# Side-chain preferences of a nanobody against RaiA

The starting design was a nanobody that sat with its CDR2 and CDR3 loops against a helix of the bacterial ribosome-associated translation inhibitor RaiA. All structures and effects on binding described here were computed, with nothing measured experimentally.

Target sequence: MKVTLTTRHFEPTQALKERIDKKLGRLDKFGRIDHLEIILELDGRIRKAELIAKLRHEVLTAKGEDHNIYNAFLIAYRKLEHQLRNYEERITSHHK

Starting nanobody: QVQLQESGGGLVQPGGSLRLSCAASGRTENYGAMGWFRQAPGKGREFVASILRRVPLTDYTDSVKGRFTISRDNAKNTMYLQMNNLKPEDTATYYCARFEDPYRRKSVDGPDHWGQGTQVTVSS

Folding the sequences together gives this model.
């Protein structure tokens, strides 16, 4: 899995990058992700996160917003993880 | 298990450049970071640079900032250290290191695996 991190209108702390990297380790079990793009943005007082997962034949996108940037990321992350589980269930149930 | 093999060391003049490589082989599933350490004669092993496995975050010891660049190619399981504007003080054996726990990536006690080392000598 290749990861890119884009931030807009702020400089991410080292601690934020470390927390994100550790959380992404839980996606290693989804062996079908070729590329994950993470977009973090400060828009006024709102923190926005967008995750774009490129699979072999699909693109999954999830968004999150919060007053805290890591919480915005977690909101998007949980939505993405749910989509990944549904995708894998569709594939494996077809082969059963 | 995991094997780390450094290459690219040598003798250079002050101001010169070298590029170190570290090829990893074996089981590579459980790592969070890789890095470079160095040991000059009569001194302890010291942190030089590290890089996270997933998110692009690099760390450098102060004496090499702006001169050294760590990078990785995950498809080749290889990490690099581009060393520019080399100084006599950079003379050391350079060791590749791999960390299961990325939070320990700056500590000499942090690596779970070490390479055999490659010599870098900077001399007039």
């Amino acid at each position: 899995m290749k990861v890119t991190l884009t931030t807009r209108h702020f400089e991410p702390t080292q601690a934020l990058k470390e927390r994100i990297d550790k959380k992404l380790g839980r996606l290693d079990k989804f062996g079908r992700i070729d590329h994950l793009e993470i977009i973090l943005e400060l828009d006024g007082r709102i923190r926005k996160a967008e995750l774009i997962a490129k699979l072999r034949h699909e693109v999954l996108t999830a968004k999150g917003e919060d007053h805290n940037i890591y919480n915005a990321f977690l909101i998007a992350y949980r939505k993405l993880e749910h989509q990944l589980r549904n995708y894998e269930e569709r594939i494996t149930s077809h082969h059963k | 298990q995991v094997q780390l093999q450094e290459s690219g060391g040598g003798l250079v003049q002050p101001g010169g450049s070298l590029r170190l490589s570290c090829a990893a082989s074996g089981r590579t599933e459980n790592y969070g970071a890789m890095g470079w350490f160095r040991q000059a004669p009569g001194k302890g092993r010291e942190f030089v640079a590290s890089i996270l496995r997933r998110v692009p975050l690099t760390d450098y010891t102060d004496s090499v900032k702006g001169r050294f660049t760590i990078s990785r190619d995950n498809a080749k399981n290889t990490m690099y250290l581009q060393m520019n504007n080399l100084k006599p003080e950079d003379t050391a054996t350079y060791y590749c290191a791999r960390f299961e726990d990325p939070y320990r990536r700056k500590s000499v006690d942090g690596p779970d695996h070490w390479g055999q080392g490659t010599q870098v000598t900077v001399s007039s």

Residues are numbered sequentially along each chain, without an antibody scheme. In CDR2, L52, R54 and V55 gathered around target D21, while L57 lay against target Q14 and K17, and D59 hydrogen-bonded to Q14. From CDR3, Y103 and R105 met target E18. Each mutant was built on, and compared with, the best design so far, called the reference.

## CDR2 along the helix

R54Y replaced an arginine that lay against target D21, L24 and G25 and formed salt bridges with D21 and D28. The mutant far outperformed the starting design in silico and became the reference. Tyrosine kept that packing and the backbone hydrogen bond to D21, reached target M1 and V3, and hydrogen-bonded to D28. Covering more nonpolar surface probably outweighed losing the salt bridges and the contact between binder V55 and target I20.

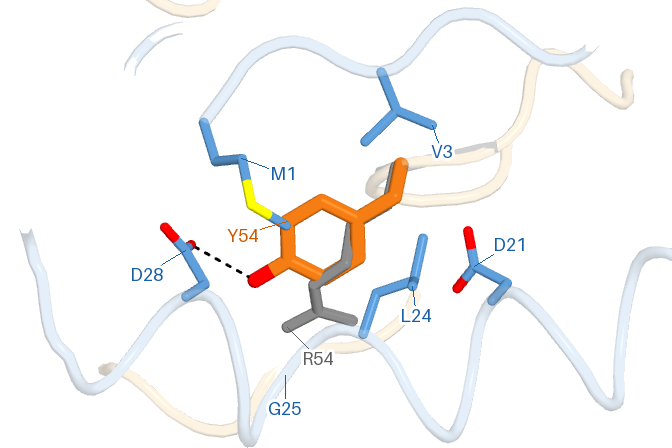
R54Y, with the old side chain in gray, the new one in orange, and target M1, V3, D21, L24, G25 and D28 in blue. Here and below, any dashes link polar atoms that lie close in one sampled model; the text counts only contacts that most of the models share.

Next door, V55Y changed a valine that touched target K17 and D21 and had a backbone hydrogen bond to D21. It underperformed the reference by a wide margin. The tyrosine retained the hydrogen bond and K17 and reached target L5, but no longer packed against D21, suggesting that the ring fitted the helix less snugly.

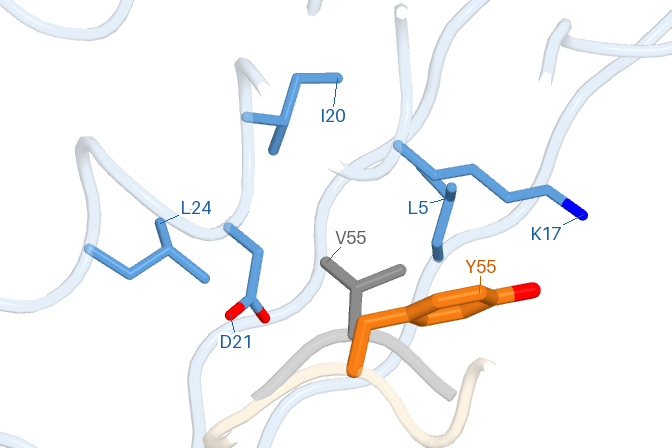
V55Y among target L5, K17, I20, D21 and L24.

Y54M exchanged the ring spanning target M1, V3, D21, L24, G25 and D28 for a flexible thioether chain. In silico, this mutant fell far short. Methionine still reached the nonpolar residues but lost G25 and D28, so hydrophobic contact alone was apparently not enough.

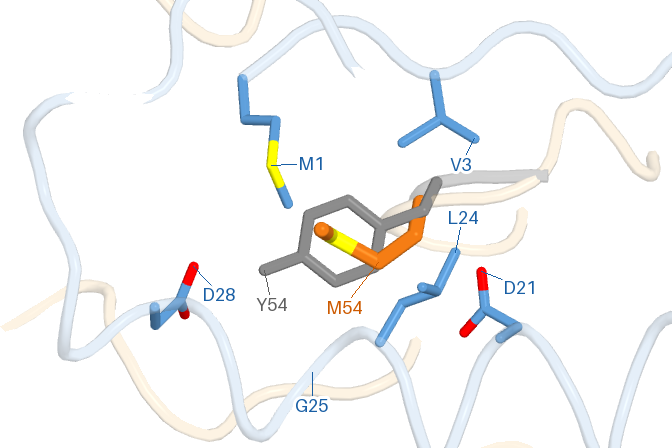
Y54M with target M1, V3, D21, L24, G25 and D28.

D59N neutralized an aspartate that, in the reference, only grazed target Q14. The two designs performed about equally, and D59 was retained. Asparagine hydrogen-bonded to Q14, and binder V55 regained target I20, but these contacts seemed to add little.

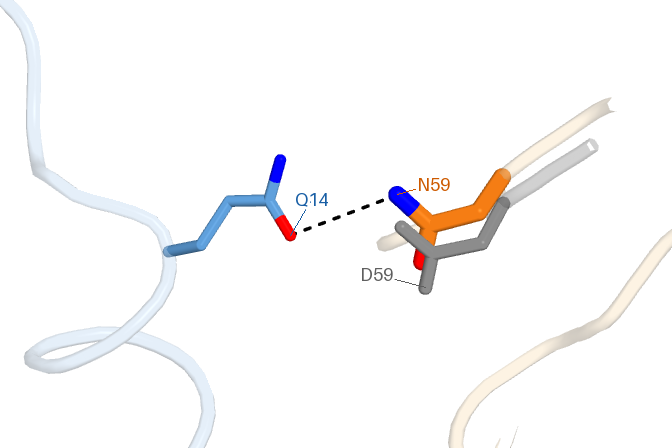
D59N beside target Q14.

Y54P put proline in place of the tyrosine that covered the target patch around L24 and bonded to D21 and D28. The mutant underperformed heavily, and its position on the target could not be predicted reliably. Proline has neither a backbone NH nor tyrosine's reach, and it may also have distorted the loop.

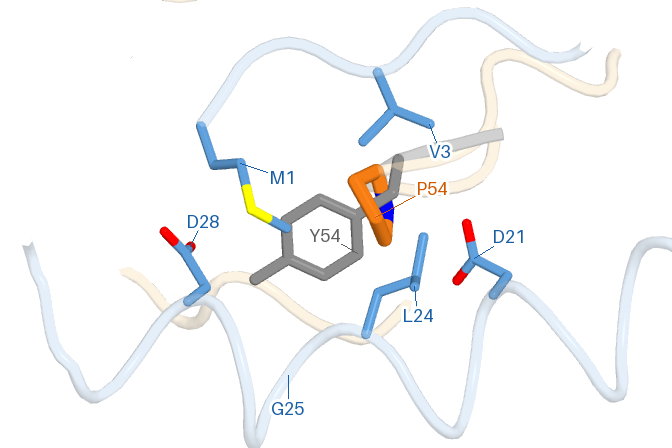
Y54P laid onto the earlier design's pose, with target M1, V3, D21, L24, G25 and D28.

With V55N, a polar amide replaced the valine resting on target K17 and D21. The computed result was far below the reference. No dependable binding geometry emerged, so a need for nonpolar packing here was only an inference.

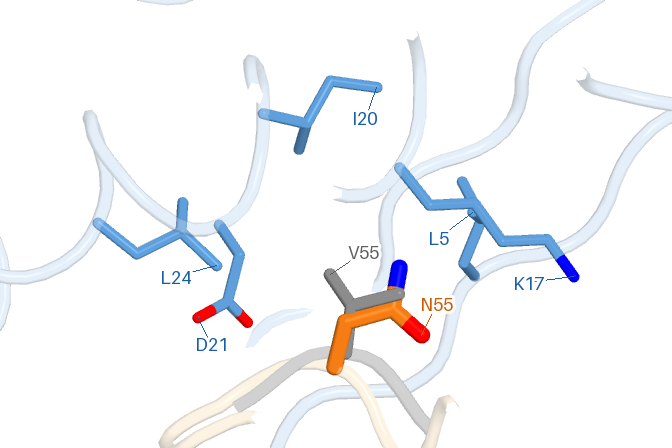
V55N with target L5, K17, I20, D21 and L24.

V55W placed a large indole at the same contact with target K17 and D21. It greatly underperformed, leaving the arrangement of the complex uncertain. Taken with tyrosine and asparagine, this suggested a site suited to something both compact and hydrophobic.

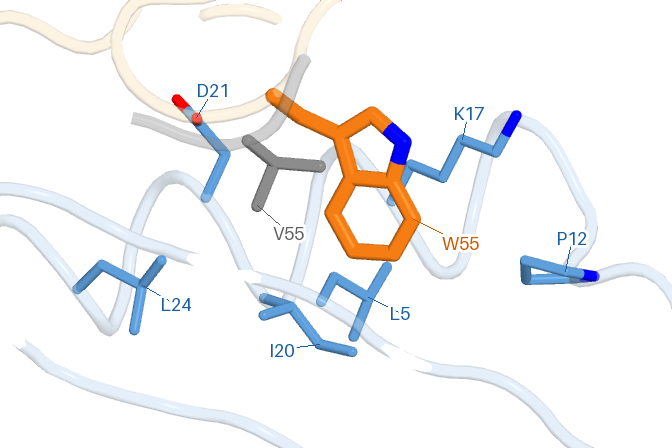
V55W surrounded by target L5, P12, K17, I20, D21 and L24.

## CDR3 and CDR1

P102L altered a CDR3 proline that had no consistent contact with the target. This mutant strongly outperformed the reference in silico, and P102L was carried forward alongside R54Y. Leucine lay against target E18, D21 and K22. Charged residues have methylene groups that a nonpolar side chain can cover, which probably explained the gain, although releasing proline's backbone constraint may have helped too.

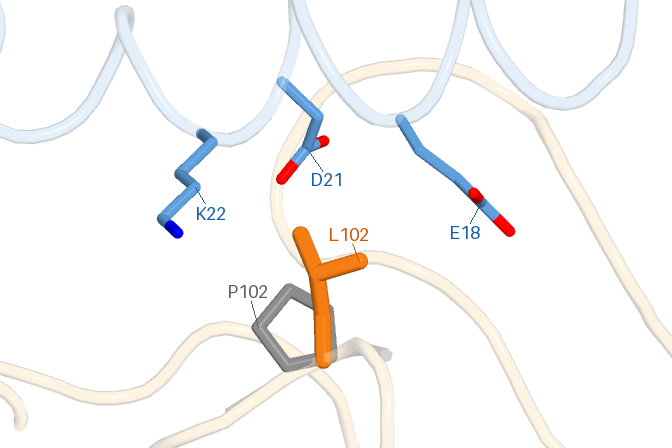
P102L next to target E18, D21 and K22.

F99Y added a hydroxyl to a CDR3 phenylalanine that made no lasting target contact. The mutant underperformed severely. Tyrosine did not engage the target either, but binder Y103 and R105 both stopped packing against target E18. The effect was probably indirect, with F99 helping to hold the loop in shape.

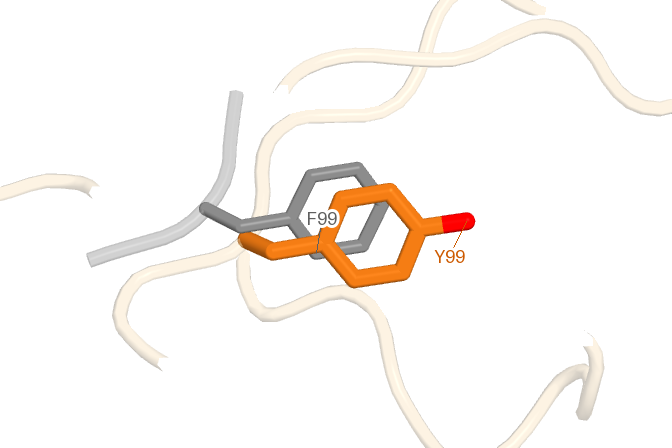
F99Y, with no target residue near enough to be drawn.

In CDR1, E29D shortened an acidic side chain with no regular partner on the target. It underperformed in silico by a clear margin. The aspartate merely brushed target K29, and the contacts did not explain the loss.

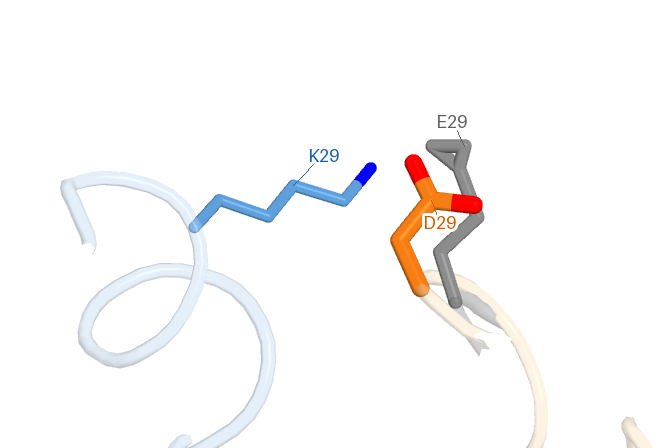
Binder substitution E29D near target K29.

## CDR2 around target D21 and D28

Y54T substituted a short, branched alcohol for the tyrosine that reached target M1 and V3 and hydrogen-bonded to D28. The reference far outperformed it, and the mutant could not be placed with confidence. Presumably a hydroxyl was of little use without the ring to extend it and cover the patch.

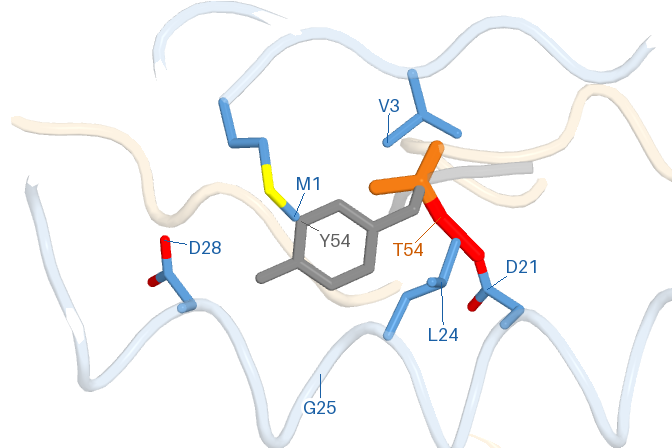
Y54T facing target M1, V3, D21, L24, G25 and D28.

Y54W enlarged the ring lying on the same target residues, G25 and D28 among them. This mutant plainly underperformed. Tryptophan kept most of the packing but lost G25 and the hydrogen bond to D28. A salt bridge that binder R53 made with D28 in the reference also disappeared. Tyrosine's advantage thus seemed to lie in pairing a ring of suitable size with a well-placed hydroxyl.

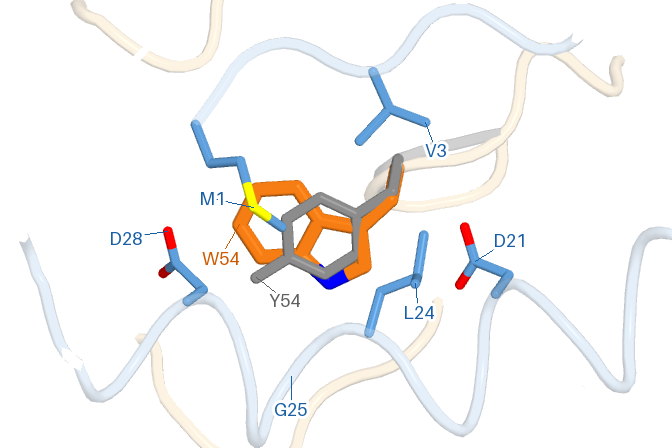
Y54W alongside target M1, V3, D21, L24, G25 and D28.

L52F introduced an aromatic ring where the reference's leucine touched target E18 and D21. It underperformed by a large margin in silico, with no trustworthy model of the complex. The rigid ring may have been too bulky to sit against the helix.

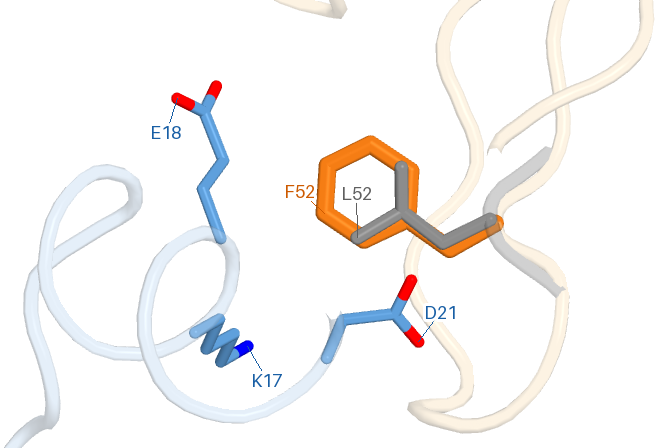
L52F near target K17, E18 and D21.

## The contacts around target E18

R105Y replaced the CDR3 arginine that lay against target E18 and formed a salt bridge with it. The mutant fell far behind the reference. Tyrosine only skimmed target Q14, and the interface shifted: binder L52 traded target E18 for K17, L102 traded K22 for Q14, and R53 lost its bridge to D28. Binder D101 also ended up near the like-charged E18, so the arginine had probably both anchored the loop and offset the local negative charge.

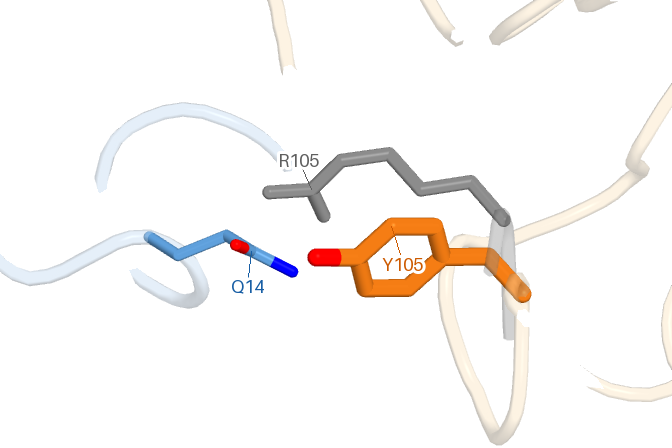
R105Y and target Q14, with the old binder laid onto the new pose.

Y103S swapped the ring resting on target E18 and K22 for a small polar side chain. In silico, it underperformed sharply. Serine made no sustained target contact, and binder R105 lost its packing against E18, suggesting that the ring both covered the helix and supported the arginine.

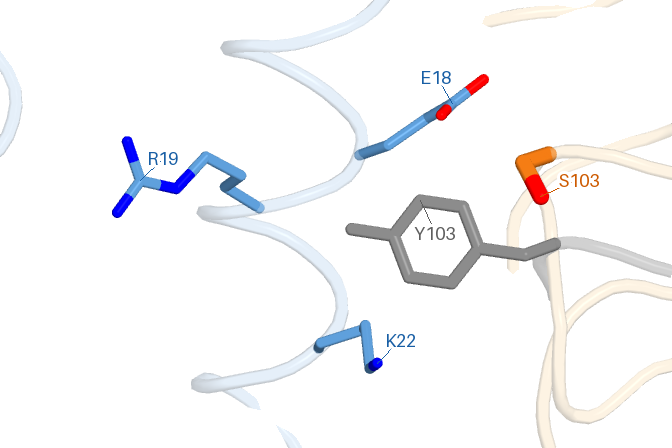
Y103S with target E18, R19 and K22.

L52H brought a polar ring to the leucine's contact with target E18 and D21. It greatly underperformed and gave no reliable binding arrangement. Because the nonpolar phenylalanine had also fared poorly, leucine's shape probably mattered as well as its hydrophobicity.

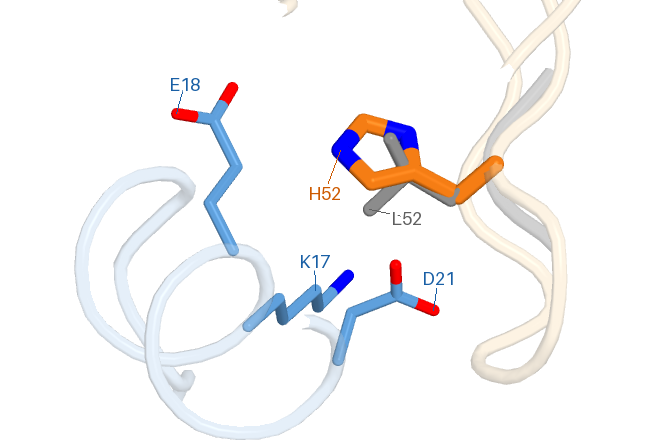
L52H beside target K17, E18 and D21.

## The whole interface

The best design carried R54Y and P102L. It far outperformed the starting nanobody in silico, and its interface was predicted with confidence.

Final sequence: QVQLQESGGGLVQPGGSLRLSCAASGRTENYGAMGWFRQAPGKGREFVASILRYVPLTDYTDSVKGRFTISRDNAKNTMYLQMNNLKPEDTATYYCARFEDLYRRKSVDGPDHWGQGTQVTVSS

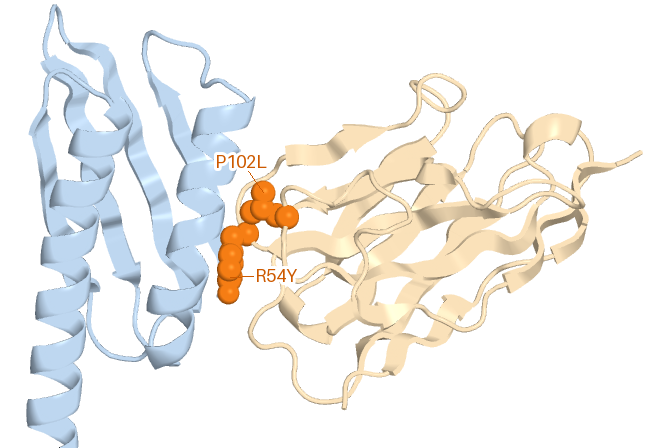
The final complex, with the target in pale blue, the binder in pale orange, and the side chains from R54Y and P102L as orange spheres.

The predictions favored a binder that gripped the target helix around E18 and D21 and extended onto the nonpolar patch of M1, V3 and L24. In CDR2, that meant tyrosine at 54 to cover the patch and hydrogen-bond to target D28, leucine at 52, and a compact hydrophobic valine at 55. R53 and L57 added contacts but were never varied. In CDR3, the predictions favored leucine at 102 and a tyrosine ring at 103 over target E18 and K22, with a positively charged arginine at 105 to pair with E18.

They argued against rings at binder position 52, bulky or polar side chains at 55, every tested alternative to Y54, and removing the ring at 103 or the arginine at 105. They also favored keeping binder F99 and E29, where even conservative substitutions weakened predicted binding although neither residue steadily touched the target.